# Designing a minibinder against the methyltransferase RsmD

A phenylalanine on a loop is the most distinctive residue of this site on RsmD, the 16S rRNA (guanine(966)-N(2))-methyltransferase of an Acidobacteriota bacterium. The binder is a helical protein of 93 residues. Every structure and binding effect described here is computed rather than measured.

Target sequence: MQVTDGKHKGKYLKTTSSPKARQTARRIREVMFKILFRRIRAKRFLDLCAGCGTVGIEAISRGAIISTFVERSSKMCSFIRQNLKTCGIKEGHGEVVEMEVAPFLKKMAKRRRFWDVVYFDPPVNTNYDDILKYLSRGVTVNPGGVLVIEHHSDTFFPEKIGILKRFRVVVQGETTISFYERK

Starting binder: NRRRRRRRRLVARIDKKLQRLQKLVRRFKRISKDKKKVKKVMKVLRKLIKLYFAISNKDKDGDDSDDDSKRLKILLKLIRIFMKFLRKLLKRQ

A model of the two together, with the target as the first chain:
């Protein structure tokens, strides 16, 4: 899977996705980062279900100062680290956290650590309520920051999730990307 | 602007109805043994969500608010009809 824009454009990243899944994921990344264009430069990015880290690395390529990758699988964390190395991204700019999302959010609620853009693309059978109870209170999302949820179009998230308000939605076939802002 | 306030109220009502409808669909999916009917119900839910976003996103520019309000009223009726149908299905379980 190839980085599509920015200082790492053209780098090939290791992934476990099928060719069809890669093409769809590439289209979604391009649309998402076009919408996020003015919100990513010199900002902090959080990839909550990072997988191979393609979205968080794209954020760095497009000007994020740091991406934090949350991933529960040690094998997938290894792929994230390999992909960071392929791009020459130094340890201080690509932080890998081997942890499940809900425990991570609980920890961040206590530590009061925040990011400017939080990206959430969970597995299909995720219990969204376990995650949203933290995000709805602004856990991990700075004031003025953005939460991006990538989800199946069969799933509906409301216009308001606690202190977060949806300002944009993009429907791409069976995938929907919902954009929320914390005031 | 009176038109924009009316439209926003319709959007808020549909947003809440879709949340409630989604909960009913999830309950039906959990308890139903009829996989074909579950698939049809999920397809209807997806279509209603897509219609909602198509109508509400288009009207952010504000040019066709009267036509969009008519479409939102129709959508709200469709959601209510489907919720009533789904509640009957759940009651027979």
């Amino acid at each position: 899977m190839q980085v599509t824009d920015g200082k790492h454009k053209g780098k090939y990243l290791k992934t476990t996705s099928s060719p069809k899944a890669r093409q769809t994921a590439r289209r979604i990344r391009e649309v998402m980062f076009k919408i996020l264009f003015r919100r990513i430069r010199a900002k902090r990015f959080l990839d909550l279900c990072a997988g191979c880290g393609t979205v968080g690395i794209e954020a760095i390529s497009r000007g994020a100062i740091i991406s934090t990758f949350v991933e529960r699988s040690s094998k997938m964390c290894s792929f994230i680290r390999q992909n960071l190395k392929t791009c020459g991204i130094k340890e201080g700019h690509g932080e890998v956290v081997e942890m499940e999302v809900a425990p991570f959010l609980k920890k961040m609620a206590k530590r009061r650590r925040f990011w400017d853009v939080v990206y959430f693309d969970p597995p299909v059978n995720t219990n969204y309520d376990d995650i949203l109870k933290y995000l709805s209170r602004g856990v991990t999302v700075n004031p003025g920051g953005v939460l991006v949820i990538e989800h199946h179009s069969d799933t509906f998230f409301p216009e308001k999730i606690g202190i977060l308000k949806r300002f944009r939605v993009v429907v791409q076939g069976e995938t929907t990307i919902s954009f929320y802002e914390r005031k | 602007n009176r038109r924009r306030r009316r439209r926003r109220r319709l959007v808020a009502r549909i947003d809440k109805k879709l949340q409630r409808l989604q909960k009913l669909v999830r309950r039906f999916k959990r308890i139903s043994k009829d996989k074909k009917k579950v698939k049809k119900v999920m397809k209807v839910l997806r279509k209603l969500i897509k219609l909602y976003f198509a109508i509400s996103n288009k009207d952010k520019d504000g040019d066709d608010s009267d036509d969009d309000s008519k479409r939102l009223k129709i959508l709200l009726k469709l959601i209510r009809i489907f919720m009533k149908f789904l509640r009957k299905l759940l009651k027979r379980q």

That phenylalanine is the target's Phe156, flanked by Asp154 and Glu159, with Arg166, Val169 and Val171 on a nearby strand. The binder meets this surface with helices 1 and 2. Each mutant is made from the running best and compared with it, and every change is to the binder.

## F28Y

Is F28Y harmful or helpful to the complex? Neither; it is predicted to be roughly neutral. Binder position 28, in helix 1, makes no lasting contact with the target as either phenylalanine or tyrosine, so the added hydroxyl apparently has nothing to engage.

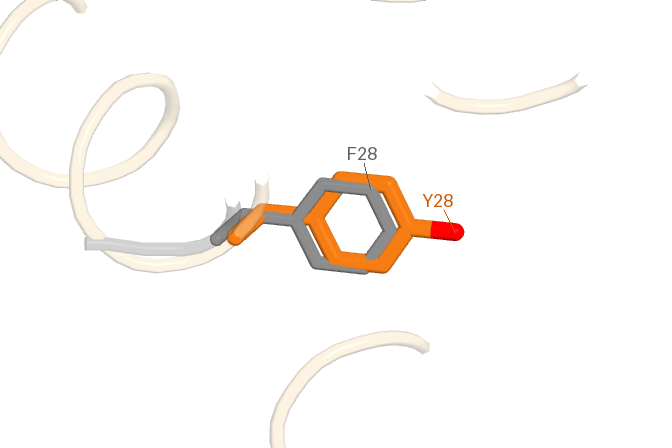
F28Y, with no target residue near enough to draw; close-ups show old side chains in gray, new ones in orange and target residues in blue. Each close-up shows one of several predicted models, with close polar atoms joined by dashes; only those that persist from model to model count as bonds in the text.

## I49E+F53I

Would I49E+F53I hurt the binder's grip? Yes, predicted binding is far weaker. In helix 2, Ile49 and Phe53 both rest on the target's Phe156, and Phe53 also reaches Arg166 and Val169. The mutant has no reliable placement on the target. Adding a charge and removing a ring could each spoil this nonpolar patch.

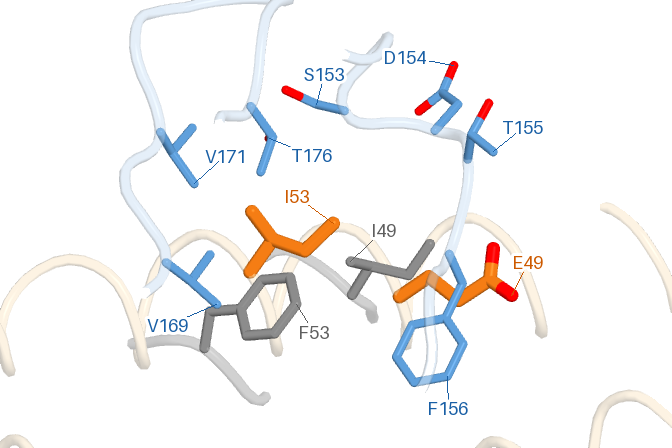
I49E+F53I, with target residues including Phe156, Val169 and Val171.

## Q19R

If you tried Q19R, what would you anticipate? A large decline in predicted binding. Arginine lies against the target's Phe156 and Pro158 just as Gln19 does from helix 1, while the binder's Lys50 loses its hydrogen bond to the target's Gly173 backbone. A long, charged side chain may suit these rings poorly, but the contacts hardly explain so large a drop.

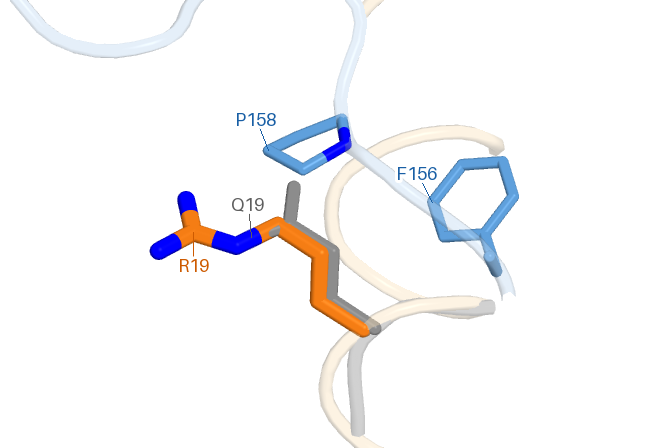
Q19R beside the target's Phe156 and Pro158.

## R26Y+Y52W

With a budget only for mutants that improve binding, does R26Y+Y52W qualify? It doesn't; predicted binding falls sharply. Arg26 in helix 1 only grazes the target's Thr155, whereas Tyr52 in helix 2 leans on Phe156. No dependable arrangement emerges for the mutant. Tryptophan may be too bulky here, though neither change is tested alone.

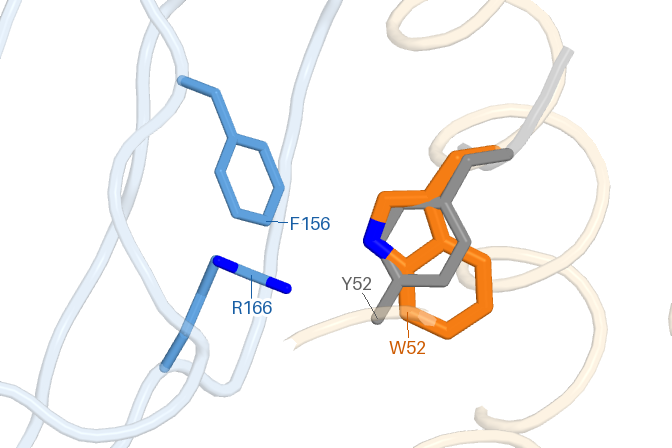
Y52W with the target's Phe156 and Arg166.

## Q19L+F53K

True or false: Q19L+F53K and the running best bind about equally? False; the mutant is predicted to bind far worse. Leu19 keeps the contacts with the target's Phe156 and Pro158, but Lys53 gives up those of Phe53 and merely brushes Ser153. The binder shifts: its Lys23 gains a salt bridge to the target's Asp129, while its Asp15 loses one to Arg166. The missing ring is the likelier cause, though the changes come together.

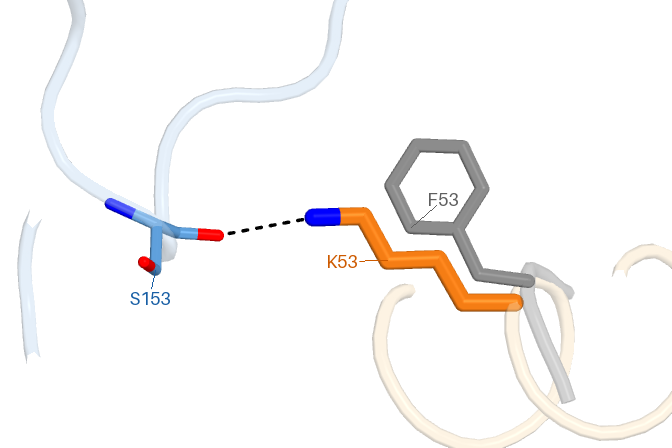
F53K near the target's Ser153, with the old binder laid onto the new pose.

## I49N

Is I49N harmful or helpful? Harmful, by prediction. Asparagine still touches the target's Phe156 and adds a hydrogen bond to the backbone of Ser153, which the binder's Lys50 now also contacts. These gains probably cannot repay the cost of burying a polar amide where isoleucine offers a nonpolar surface.

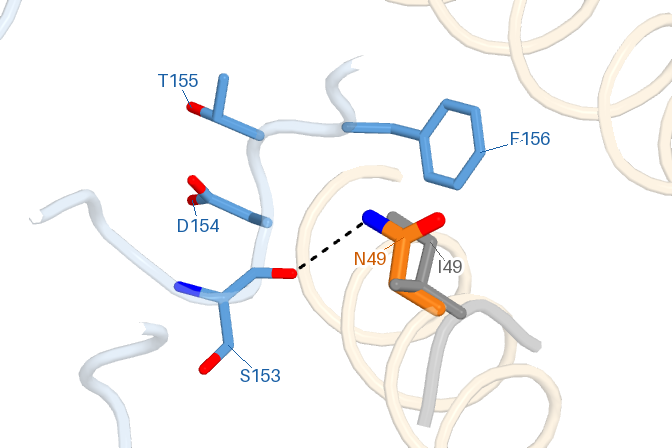
I49N with the target's Ser153, Asp154, Thr155 and Phe156.

## K60Y

Would K60Y loosen the binder's hold? No, binding is expected to stay about the same. Neither lysine nor tyrosine at this helix 2 position keeps a steady contact with the target, which probably explains the indifference.

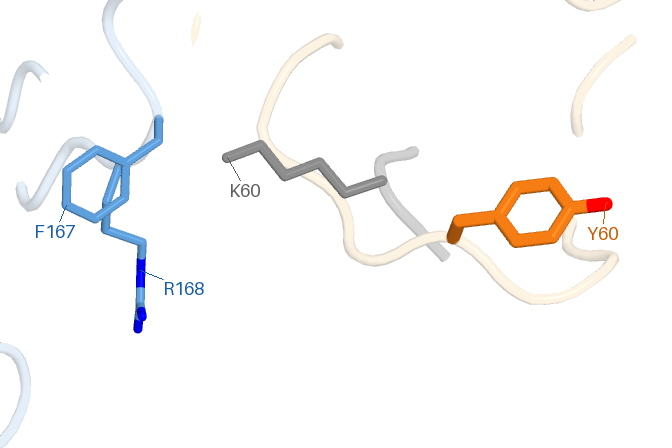
K60Y near the target's Phe167 and Arg168.

## M42L+I49E

What would you anticipate from M42L+I49E? A steep decline in predicted binding. In helix 2, Met42 lies against the target's Asp154 and Ile49 against Phe156; the mutant cannot be placed with confidence. Glutamate at 49 is never tested alone, but every polar replacement tried there comes with a loss, suggesting that the position needs to stay nonpolar.

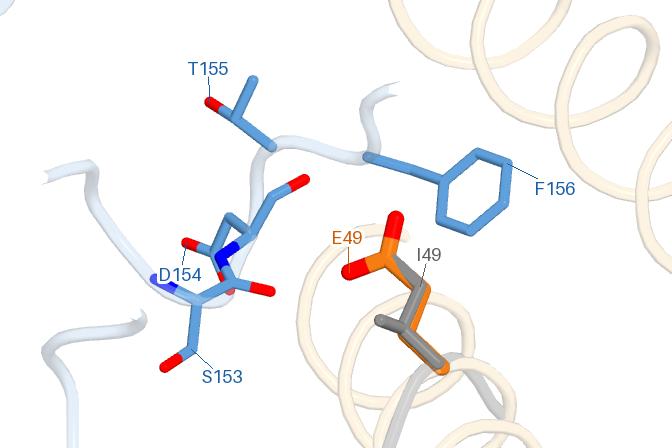
I49E near the target's Asp154 and Phe156, with the mutant laid onto the earlier design's pose.

## L45F

If only improvements are worth making, does L45F qualify? It does; predicted binding goes up. Leu45 in helix 2 scarcely reaches the target's Asp154, whereas phenylalanine settles against it. The larger side chain probably fills spare room beside the loop. L45F is carried forward as the new running best.

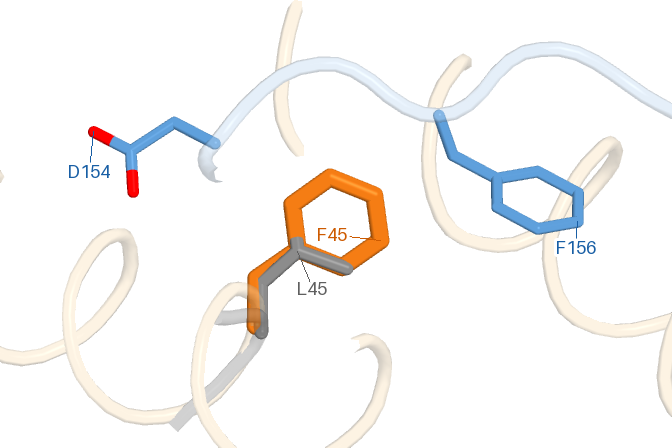
L45F with the target's Asp154 and Phe156.

## F53Y

True or false: F53Y binds about as well as the running best? True, as modelled. Tyrosine keeps the target's Phe156 and Val169 and trades Arg166 for Val171. Elsewhere, the binder's Phe45 leaves Asp154, and its Lys50 loses both Val171 and the hydrogen bond to Gly173. Keeping an aromatic ring seems to be enough, but with no gain, Phe53 stays.

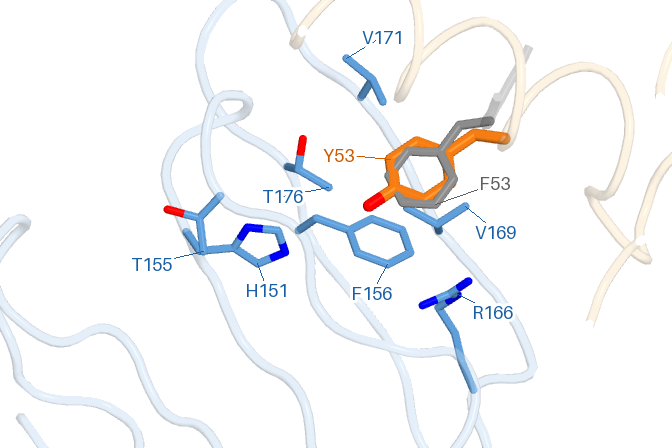
F53Y among target residues including Phe156, Arg166, Val169 and Val171.

## L18A+K50M

Does L18A+K50M harm or help the complex? It is predicted to do great harm. Ala18 in helix 1 still touches the target's Phe156, with less surface to offer than leucine. Met50 keeps Val171 and adds Ser153, but lacks lysine's hydrogen bond to Gly173. The binder's Arg7 and Arg46 gain salt bridges to Glu159 and Glu174, while its Asp15 loses Phe156, Glu159 and the bridge to Arg166. Either change could be responsible.

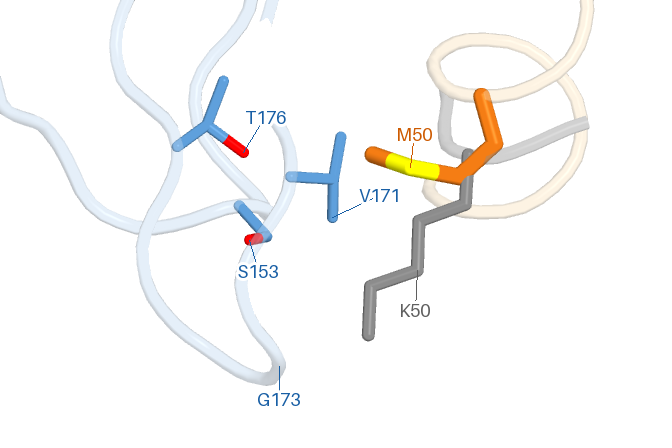
K50M with the target's Ser153, Val171, Gly173 and Thr176.

## Y52D

Would Y52D hurt the binder's grip? Yes, computed binding weakens greatly. Aspartate gives up tyrosine's contact with the target's Phe156 and forms a salt bridge with Arg166. Meanwhile the binder's Asp15 loses its own bridge to Arg166 and its packing on Glu159, and Phe45 leaves Asp154. The new charge pair appears a poor trade for a ring against Phe156.

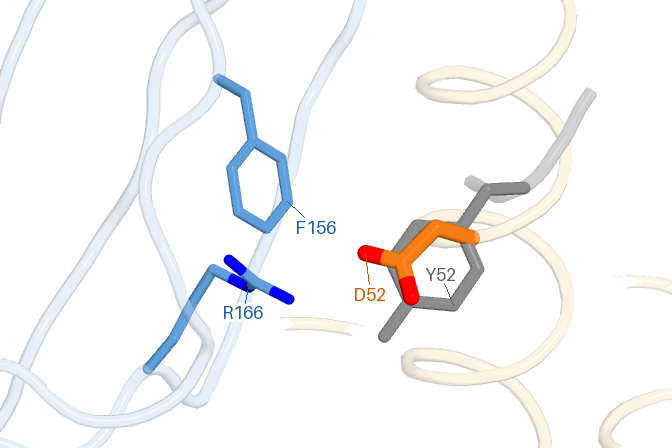
Y52D with the target's Phe156 and Arg166.

## D15L+R46L

If you tried D15L+R46L, what would you expect? A large decline in predicted binding. Asp15 in helix 1 pairs with the target's Arg166 and hydrogen-bonds to the Glu159 backbone, while Arg46 in helix 2 pairs with Asp154. Leucine can do none of this, and the mutant finds no convincing position. Losing these polar links probably matters, though their shares cannot be separated.

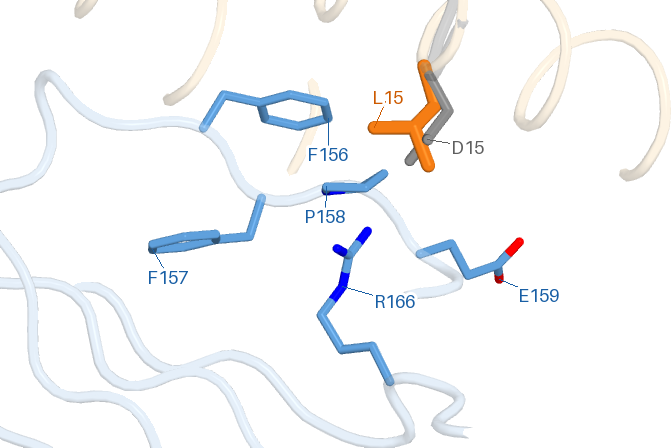
D15L near the target's Phe156, Glu159 and Arg166, with the mutant laid onto the earlier design's pose.

## R46L+Y52D

On a budget reserved for improvements, does R46L+Y52D qualify? It doesn't; modelled binding drops a long way. Leu46 keeps the target's Ser153 but loses Asp154, and Asp52 only skims Phe156. The binder's Asp15 again loses Arg166 and now sits near the like-charged Glu159. Since Y52D alone brings a large loss, this says little about R46L.

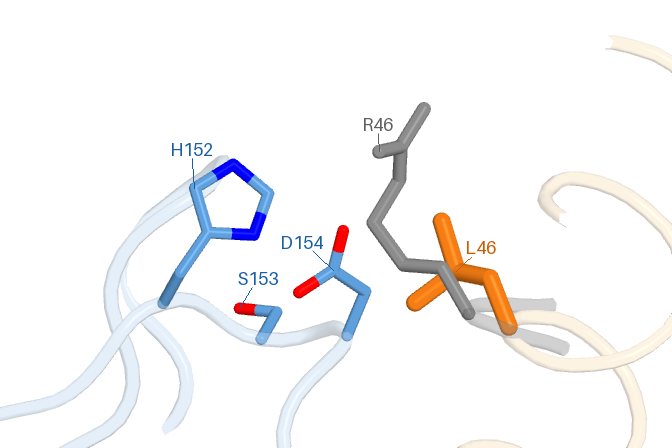
R46L with the target's His152, Ser153 and Asp154.

## Q19V+S56L

True or false: Q19V+S56L and the running best bind about equally? False; the mutant is predicted to bind better. Val19 retains the contacts with the target's Phe156 and Pro158, and its compact, nonpolar side chain may suit them better than glutamine. In helix 2, Ser56 has no steady partner, while Leu56 lightly touches Arg166. The binder's Lys60 also comes near the like-charged Arg168. Neither change can take the credit alone, and both are carried forward.

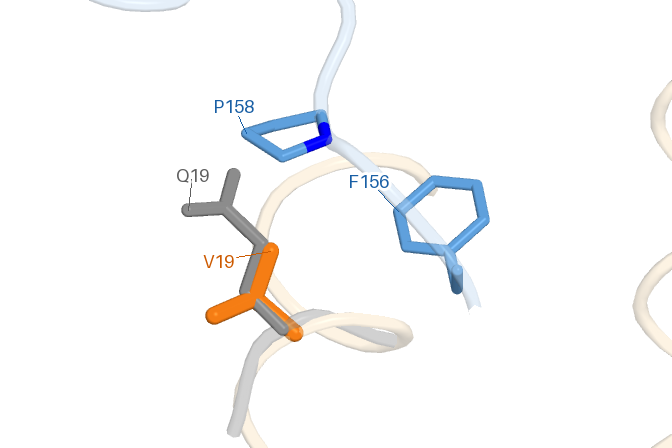
Q19V beside the target's Phe156 and Pro158.

## What this target wants from a binder

The best design overall carries Q19V+L45F+S56L. It is predicted to bind far better than the starting binder, with a confidently modelled interface.

Final binder: NRRRRRRRRLVARIDKKLVRLQKLVRRFKRISKDKKKVKKVMKVFRKLIKLYFAILNKDKDGDDSDDDSKRLKILLKLIRIFMKFLRKLLKRQ

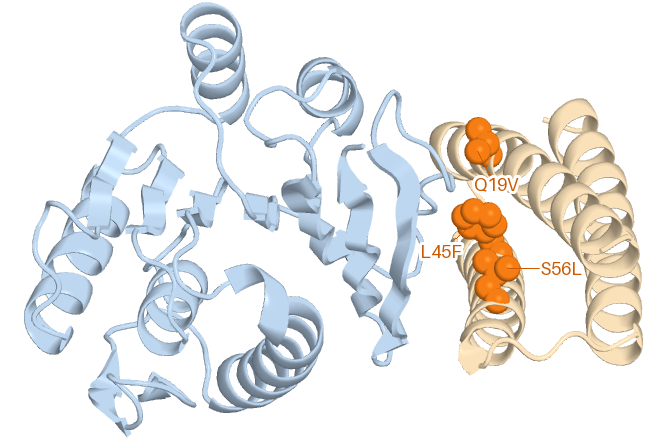
The final complex, with the target in pale blue, the binder in pale orange and the side chains that differ from the start as orange spheres.

The predictions favor a largely nonpolar pocket around the target's Phe156, built from the binder's Leu18, Val19, Ile49, Tyr52 and Phe53. Position 49 appears to need a nonpolar side chain, and position 53 an aromatic ring, either phenylalanine or tyrosine. Phenylalanine at 45 is favored over leucine, joining Met42 against the target's Asp154, and valine at 19 is favored together with leucine at 56.

Around this core, the favored design keeps salt bridges from the binder's Asp15 to Arg166 and from its Arg46 to Asp154. Its Gln22, Lys50, Asn57 and Lys60 hydrogen-bond to the target's backbone at Phe156, Gly173, Val169 and Phe167 respectively, though these polar links are not shown to be individually essential.

The predictions argue against arginine at 19, asparagine at 49 and aspartate at 52, and, less directly, against glutamate at 49 or losing the ring at 53. Next to Phe156, they favor keeping nonpolar packing over trading it for a new hydrogen bond or salt bridge.